The target is a TetR/AcrR family transcriptional regulator from Pseudomonadota. The site is a mostly helical surface that mixes hydrophobic and acidic side chains, and the binder is a 63-residue helical minibinder. Nothing here is measured in a lab: the structures and the effects of each swap are all computed predictions.

Target sequence: MSSMPERPATSSVTRLSRPARQAQTREALLATARRLFIENGYGGTSIRDIAEQAGYSQGAFYSNFDSKEALLLELLRGHMQAEAEQLAVLVAPAQRSLEAILDDLQAWAGTLDSDVNWSMLSVELQLNAQRCETFAAAYRAIWQQHAQTLAQLIGQMFAQRGMRPPVANEAIASALMALVHGLALQRAATGTAATGQMVVIFLRGLLALAENSTT

Starting binder: MSRIEELLEEFKSEKSSIESKKELLELLKLYSIKEQIAIVKKFAEENGVEDADTFVYDVLHMI

Co-folded model of the target and the binder:
Amino acid sequence: MSSMPERPATSSVTRLSRPARQAQTREALLATARRLFIENGYGGTSIRDIAEQAGYSQGAFYSNFDSKEALLLELLRGHMQAEAEQLAVLVAPAQRSLEAILDDLQAWAGTLDSDVNWSMLSVELQLNAQRCETFAAAYRAIWQQHAQTLAQLIGQMFAQRGMRPPVANEAIASALMALVHGLALQRAATGTAATGQMVVIFLRGLLALAENSTT
Amino acid sequence: MSRIEELLEEFKSEKSSIESKKELLELLKLYSIKEQIAIVKKFAEENGVEDADTFVYDVLHMI
Repeated sequence: MSSMPERPATSSVTRLSRPARQAQTREALLATARRLFIENGYGGTSIRDIAEQAGYSQGAFYSNFDSKEALLLELLRGHMQAEAEQLAVLVAPAQRSLEAILDDLQAWAGTLDSDVNWSMLSVELQLNAQRCETFAAAYRAIWQQHAQTLAQLIGQMFAQRGMRPPVANEAIASALMALVHGLALQRAATGTAATGQMVVIFLRGLLALAENSTT
Repeated sequence: MSRIEELLEEFKSEKSSIESKKELLELLKLYSIKEQIAIVKKFAEENGVEDADTFVYDVLHMI
């Protein structure tokens, strides 16, 4: 008497675990949102648009992000991190000549002139910071961390060559960030493509002043 | 076809996984920025990408 044991009831086995599925969903939502913000503007893109275009529900969006603003902050954080990583590779090797570094900086900054719409997204980020205190605080923290990272790279570049710049590294970092950002906004209006040249001219000016300071 | 060229073809065809994109960036990091631009631009020109400069931007600045 008694028949035992049952074949186990198998839940549906997916290719991905729950954490892996959520990571995949999160990345799809970020990539889709970036594209739509560039194509249609931040204000012109709804959470529904992002979810549907990524192949998910609005519920799936809210499982990953508290708001469209939270997603926008994550895009900013990723952008800043990628920029810092590229620049660190450029300046980190102590044996690189200054001219090789400046050549690569000019080439790298020149690629920013081919940005179709990132300049407009950066305006949306700044406008949102004016309208929301919680967003503004997070935005400032990300921006400040990026400026500090760039200041460290600038400091390494000058120190490795026995030079001291004429102003604090943080001021140089902030000025370069402002220069690149301002050129991007002007390019959206005028079509002028000169970011690589202007970054290098600025740095060469600083190097000329630094050489005078180290005598 | 080099591994970088295979990954660029996947990127051009919009078939890159997250893992493929990370691999491409790690392989490109072995080159200077100027060399990375040249590699990607040469691929774009040889494979009929209409706006090679935008393609270079998209590859180098992918998230």

At the start, the binder's third helix sets Ile33 against target Leu90, Asp104, Ala107 and Trp108, with Ile37 alongside and Lys34 paired with target Asp103. Its fourth helix contributes Tyr57, Leu60 and His61, and its second helix adds Ile18. Every swap below is in the binder, and each variant is compared with the current lead, which begins as this design.

The first variant combines I37M and L60N. Ile37 rests on target Ala107 and Thr111, while Leu60 makes a backbone hydrogen bond to target Gln86. The predicted verdict is a large loss. No reliable bound arrangement emerges, so there are no new contacts to read. A more flexible side chain at 37 or a polar one at 60 could loosen the packing, but the two effects can't be separated.

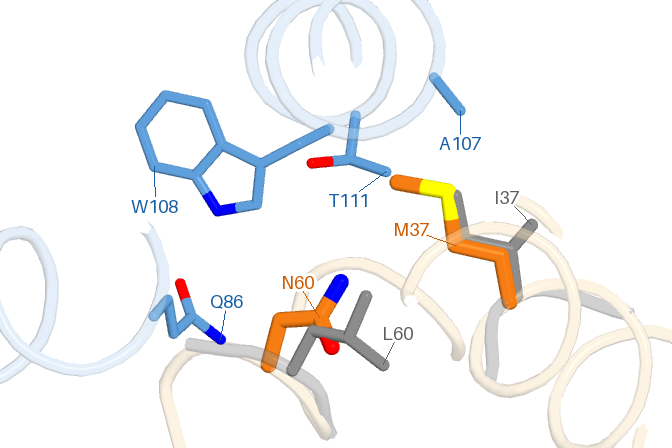
I37M and L60N overlaid on the earlier pose, with old side chains in gray, new ones in orange, and target Gln86, Ala107, Trp108 and Thr111 in blue. Only one of the repeated predictions is pictured each time, with dashes for its possible hydrogen bonds; the text goes by what most predictions agree on, which may be fewer bonds.

Next come D53Q and V56Q in the fourth helix, where Asp53 grazes target Ser114 and Val56 grazes target Thr111. When binding is modelled, the pair hurts it badly, and the binder cannot be placed with confidence. Such light contacts hardly explain this, so the damage may lie in the binder's own packing.

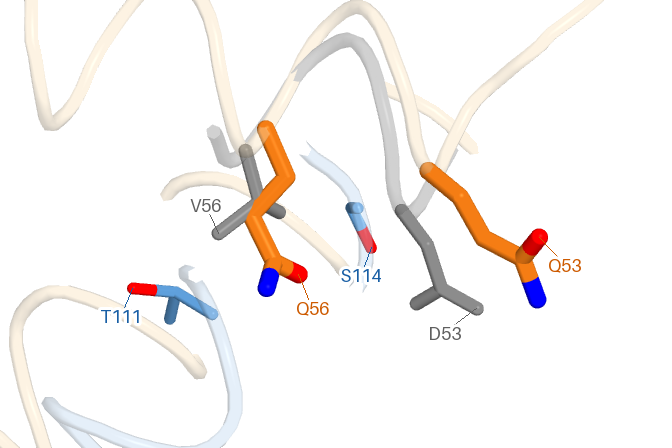
D53Q and V56Q overlaid on the earlier pose, beside target Thr111 and Ser114.

L60V alone shortens the residue that hydrogen bonds through the backbone to target Gln86. This variant is predicted to be a stronger binder and becomes the current lead. Val60 keeps the same bond, so no new contact accounts for the gain. A compact hydrophobic side chain may simply fit better here.

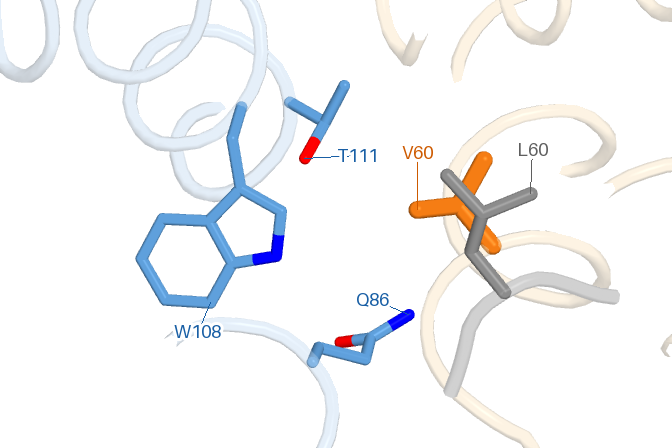
L60V with target Gln86, Trp108 and Thr111.

I33V trims one carbon from Ile33, which in the current lead nestles against target Leu90, Asp104 and Trp108. Predicted engagement with the target fades sharply, leaving no trustworthy complex. Valine is also branched and hydrophobic, so the likely explanation is that this patch needs isoleucine's full reach.

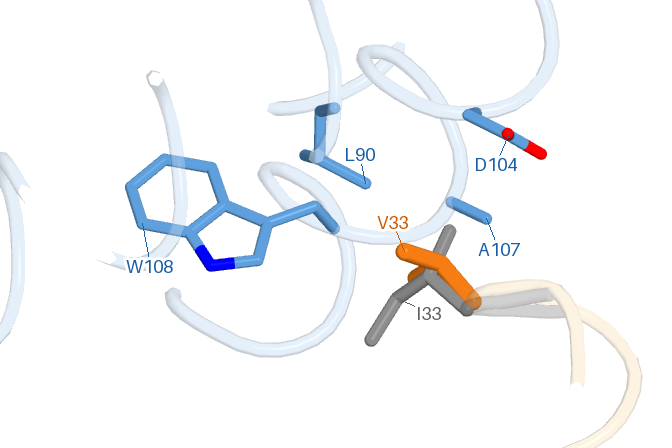
I33V overlaid on the earlier pose, with target Leu90, Asp104, Ala107 and Trp108.

K29F and T54V arrive together. Lys29, in the second helix, has no lasting target contact, and Thr54, in the fourth, brushes target Ser114. The pair appears detrimental to predicted binding. Phe29 just reaches target Gln86 and Val54 still brushes Ser114, neither of which explains the drop.

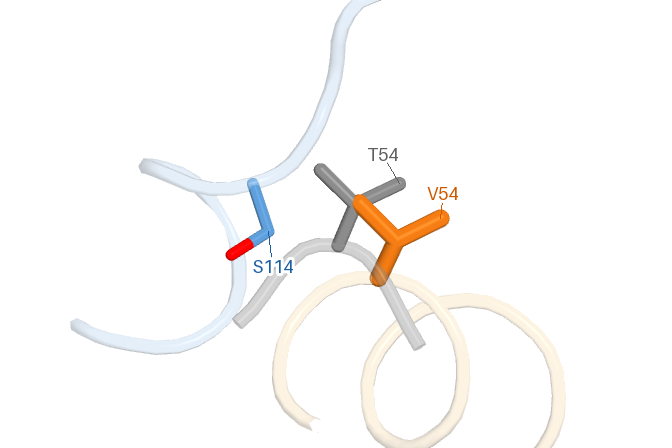
T54V beside target Ser114.

T54V is then tried alone, again replacing the threonine that skims target Ser114. Predicted binding moves in neither direction, and the swap is not kept. Valine makes the same light contact, suggesting that the hydroxyl is dispensable. This also points to K29F as the source of the previous loss.

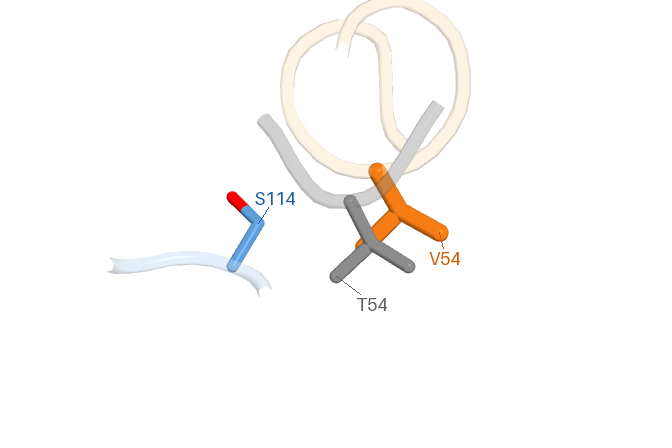
T54V with target Ser114.

I18P and A52P put prolines in the second and fourth helices. Ile18 lightly touches target Glu27, while Ala52 has no regular partner on the target. The computed verdict is a heavy loss, with no dependable placement of the binder. Proline lacks the backbone NH that helical hydrogen bonding uses, so distortion is plausible, though this variant doesn't say at which position.

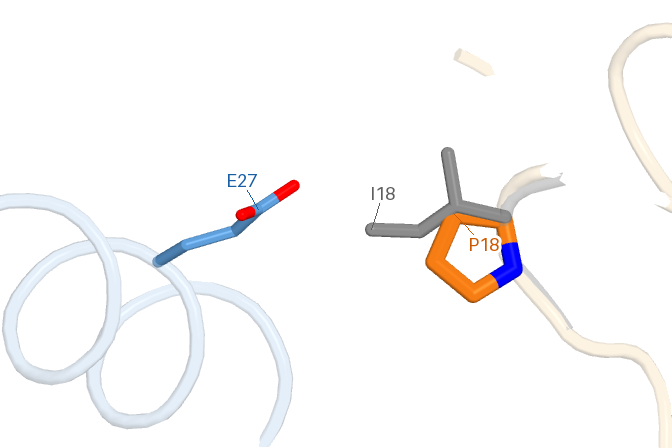
I18P overlaid on the earlier pose, near target Glu27.

K34Y is paired with V56L. Lys34 lies against target Asp103 and Ala107 and forms a salt bridge with that aspartate, whereas Val56 only skims target Thr111. In the prediction, these swaps greatly hurt binding, and no convincing complex forms. Tyrosine cannot replace the positive charge, which is a reasonable suspect, but extra bulk at 56 could also matter.

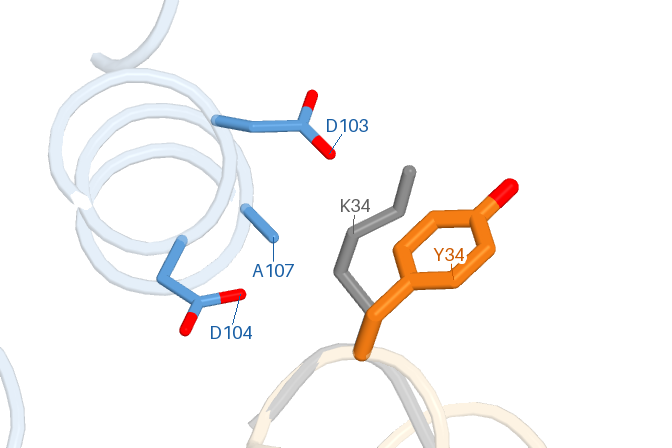
K34Y overlaid on the earlier pose, with target Asp103, Asp104 and Ala107.

T54V returns with I63V. Thr54 grazes target Ser114, and Ile63, the binder's last residue, makes no consistent target contact. This variant is expected to bind more strongly, so the current lead now carries T54V, L60V and I63V. The contacts at both positions are unchanged and offer no explanation. Since T54V alone is neutral, the gain presumably comes from I63V or from the combination.

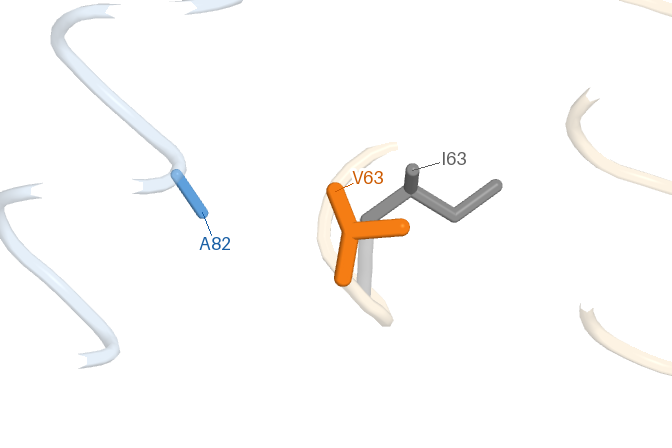
I63V near target Ala82.

K29F now gets a variant to itself, replacing a lysine that still has no stable contact with the target. Modelled engagement falls away steeply, and the binder has no reliable position. Both variants containing Phe29 therefore lose ground. Perhaps a large aromatic group in place of a charged one disturbs how the binder's helices sit together.

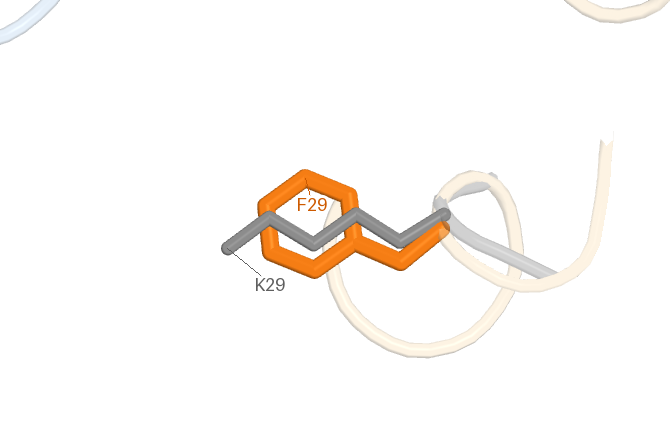
K29F overlaid on the earlier pose, with no target residue close enough to draw.

L25K and A52P change residues in the second and fourth helices, neither in steady contact with the target. The pair appears beneficial to predicted binding, and both swaps join the current lead. Lys25 and Pro52 stay off the interface too, but binder Val63 now settles against target Gly78, hinting at an indirect adjustment. Lysine may suit an exposed position, and proline is often tolerated near the start of a helix, but neither can take sole credit. The result does shift suspicion for the earlier double-proline loss toward I18P.

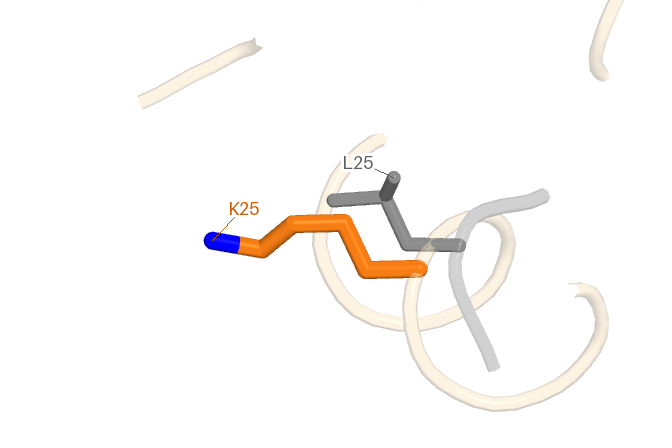
L25K, with no target residue within drawing range.

V54T and V63L restore a hydroxyl at 54 and enlarge the terminal side chain. Val54 brushes target Ser114 and Val116, and Val63 rests on target Gly78. The predicted direction for binding is downward. Thr54 keeps only the Ser114 contact, while Leu63 still meets Gly78. Losing the light hydrophobic touch on Val116 may cost something in this background, or leucine may fit the end of the chain less well.

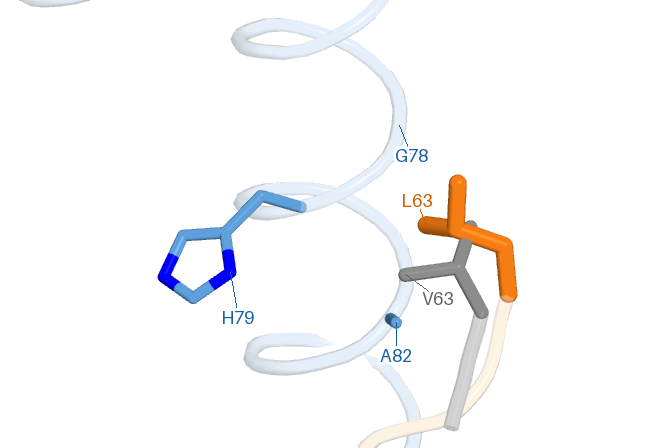
V63L with target Gly78, His79 and Ala82.

I18V shortens a side chain that by now lies across target Ala23, Gln24 and Glu27. The computed verdict is neutral, and the current lead keeps isoleucine. Val18 retains only Glu27, which suggests that the contacts with Ala23 and Gln24 add little. Compare position 33, where the same trim is very costly.

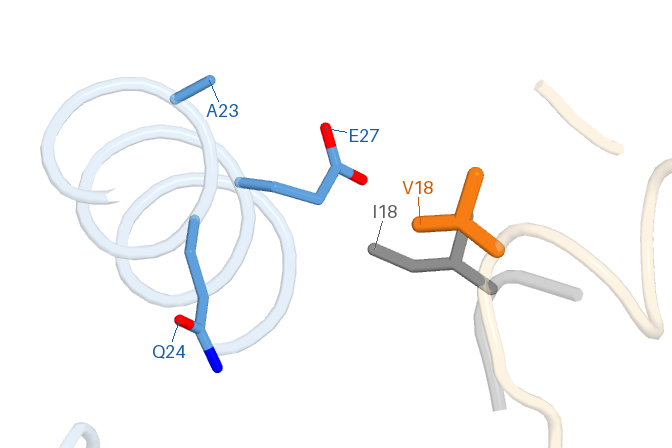
I18V with target Ala23, Gln24 and Glu27.

Y57N removes a fourth-helix ring that leans on target Leu112, Ser114 and Asp115. On evaluation, the swap hurts predicted binding. Asn57 still meets Ser114 and Asp115 and adds a hydrogen bond to the backbone of target Thr111, but it loses Leu112. The new polar bond apparently doesn't repay the lost hydrophobic packing.

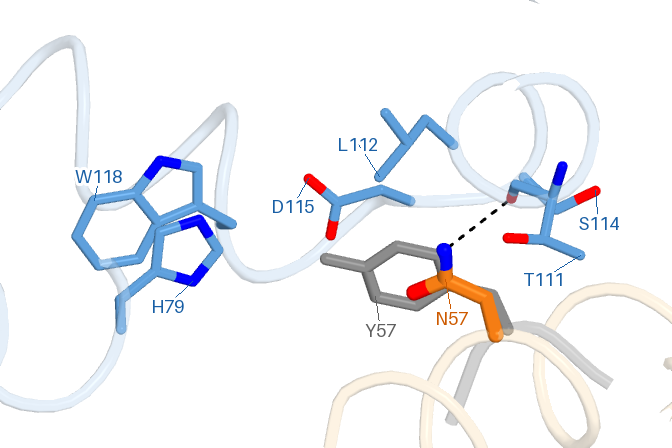
Y57N with target Thr111, Leu112, Ser114 and Asp115.

K34A with Y57N removes both the lysine that pairs with target Asp103 and the ring that covers target Leu112. This variant is predicted to be a far weaker binder than the current lead, with no credible bound structure. The drop exceeds that of Y57N alone, implying that Lys34 matters, probably through its salt bridge and its packing on target Ala107.

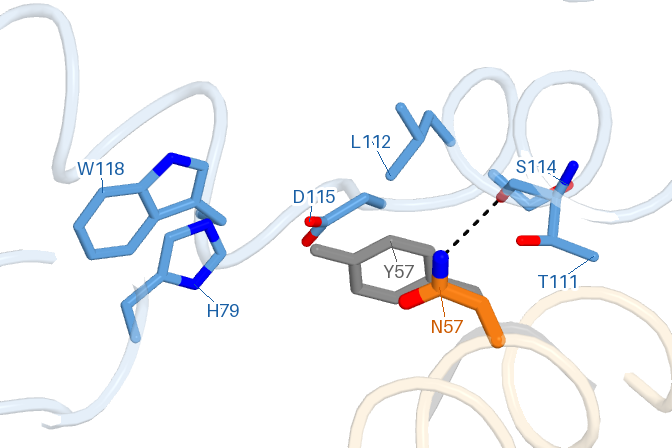
Y57N among target His79, Thr111, Leu112, Ser114, Asp115 and Trp118.

K34D and D53N reverse the charge facing target Asp103 and neutralize the aspartate that grazes target Ser114. Expected engagement fades drastically, and the binder again lacks a dependable placement. Repulsion between binder Asp34 and target Asp103 is a plausible cause. Every variant that replaces Lys34 fares very poorly, although each also carries a second swap.

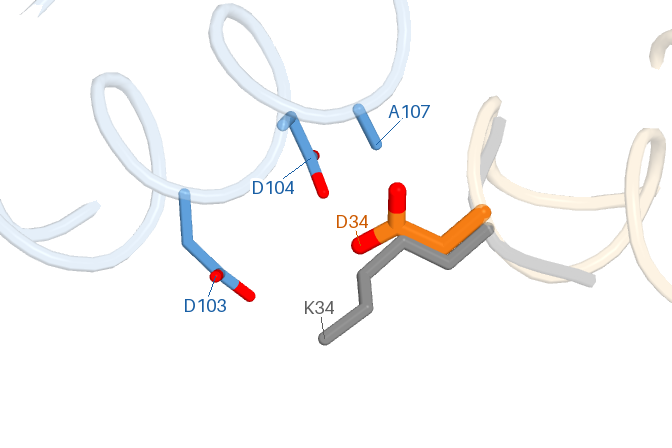
K34D overlaid on the earlier pose, with target Asp103, Asp104 and Ala107.

The best design overall carries L25K, A52P, T54V, L60V and I63V. Its interface is confidently modelled, and its predicted binding is far better than that of the starting design.

Final binder: MSRIEELLEEFKSEKSSIESKKELKELLKLYSIKEQIAIVKKFAEENGVEDPDVFVYDVVHMV

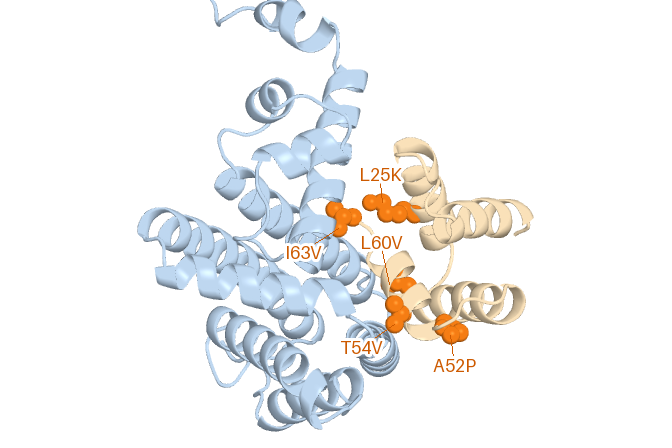
The final complex, with the target in pale blue, the binder in pale orange and side chains that differ from the start as orange spheres.

For this target, the predictions favor an interface carried by the binder's third and fourth helices. On the third, that means a full-length isoleucine at 33 against target Leu90 and Trp108, and a positive lysine at 34 for target Asp103. Hydrophobic Ile37 covers target Ala107 and Thr111, though it is never changed alone. On the fourth, they favor aromatic Tyr57 over target Leu112 and a compact valine at 60. Binder His61, which is never varied, hydrogen bonds to target Gln86 and Thr111 and lies against Trp108 and Leu112.

At the edges, binder position 18 accepts isoleucine or valine, valines at 54 and 63 do well together, and Lys25 with Pro52 seems to help indirectly. The predictions argue against shrinking Ile33, trading Tyr57 for a small polar residue, or putting phenylalanine at 29. With less certainty, because the swaps come in pairs, they also discourage removing the positive charge at 34, placing proline at 18, or making 56 or 60 polar.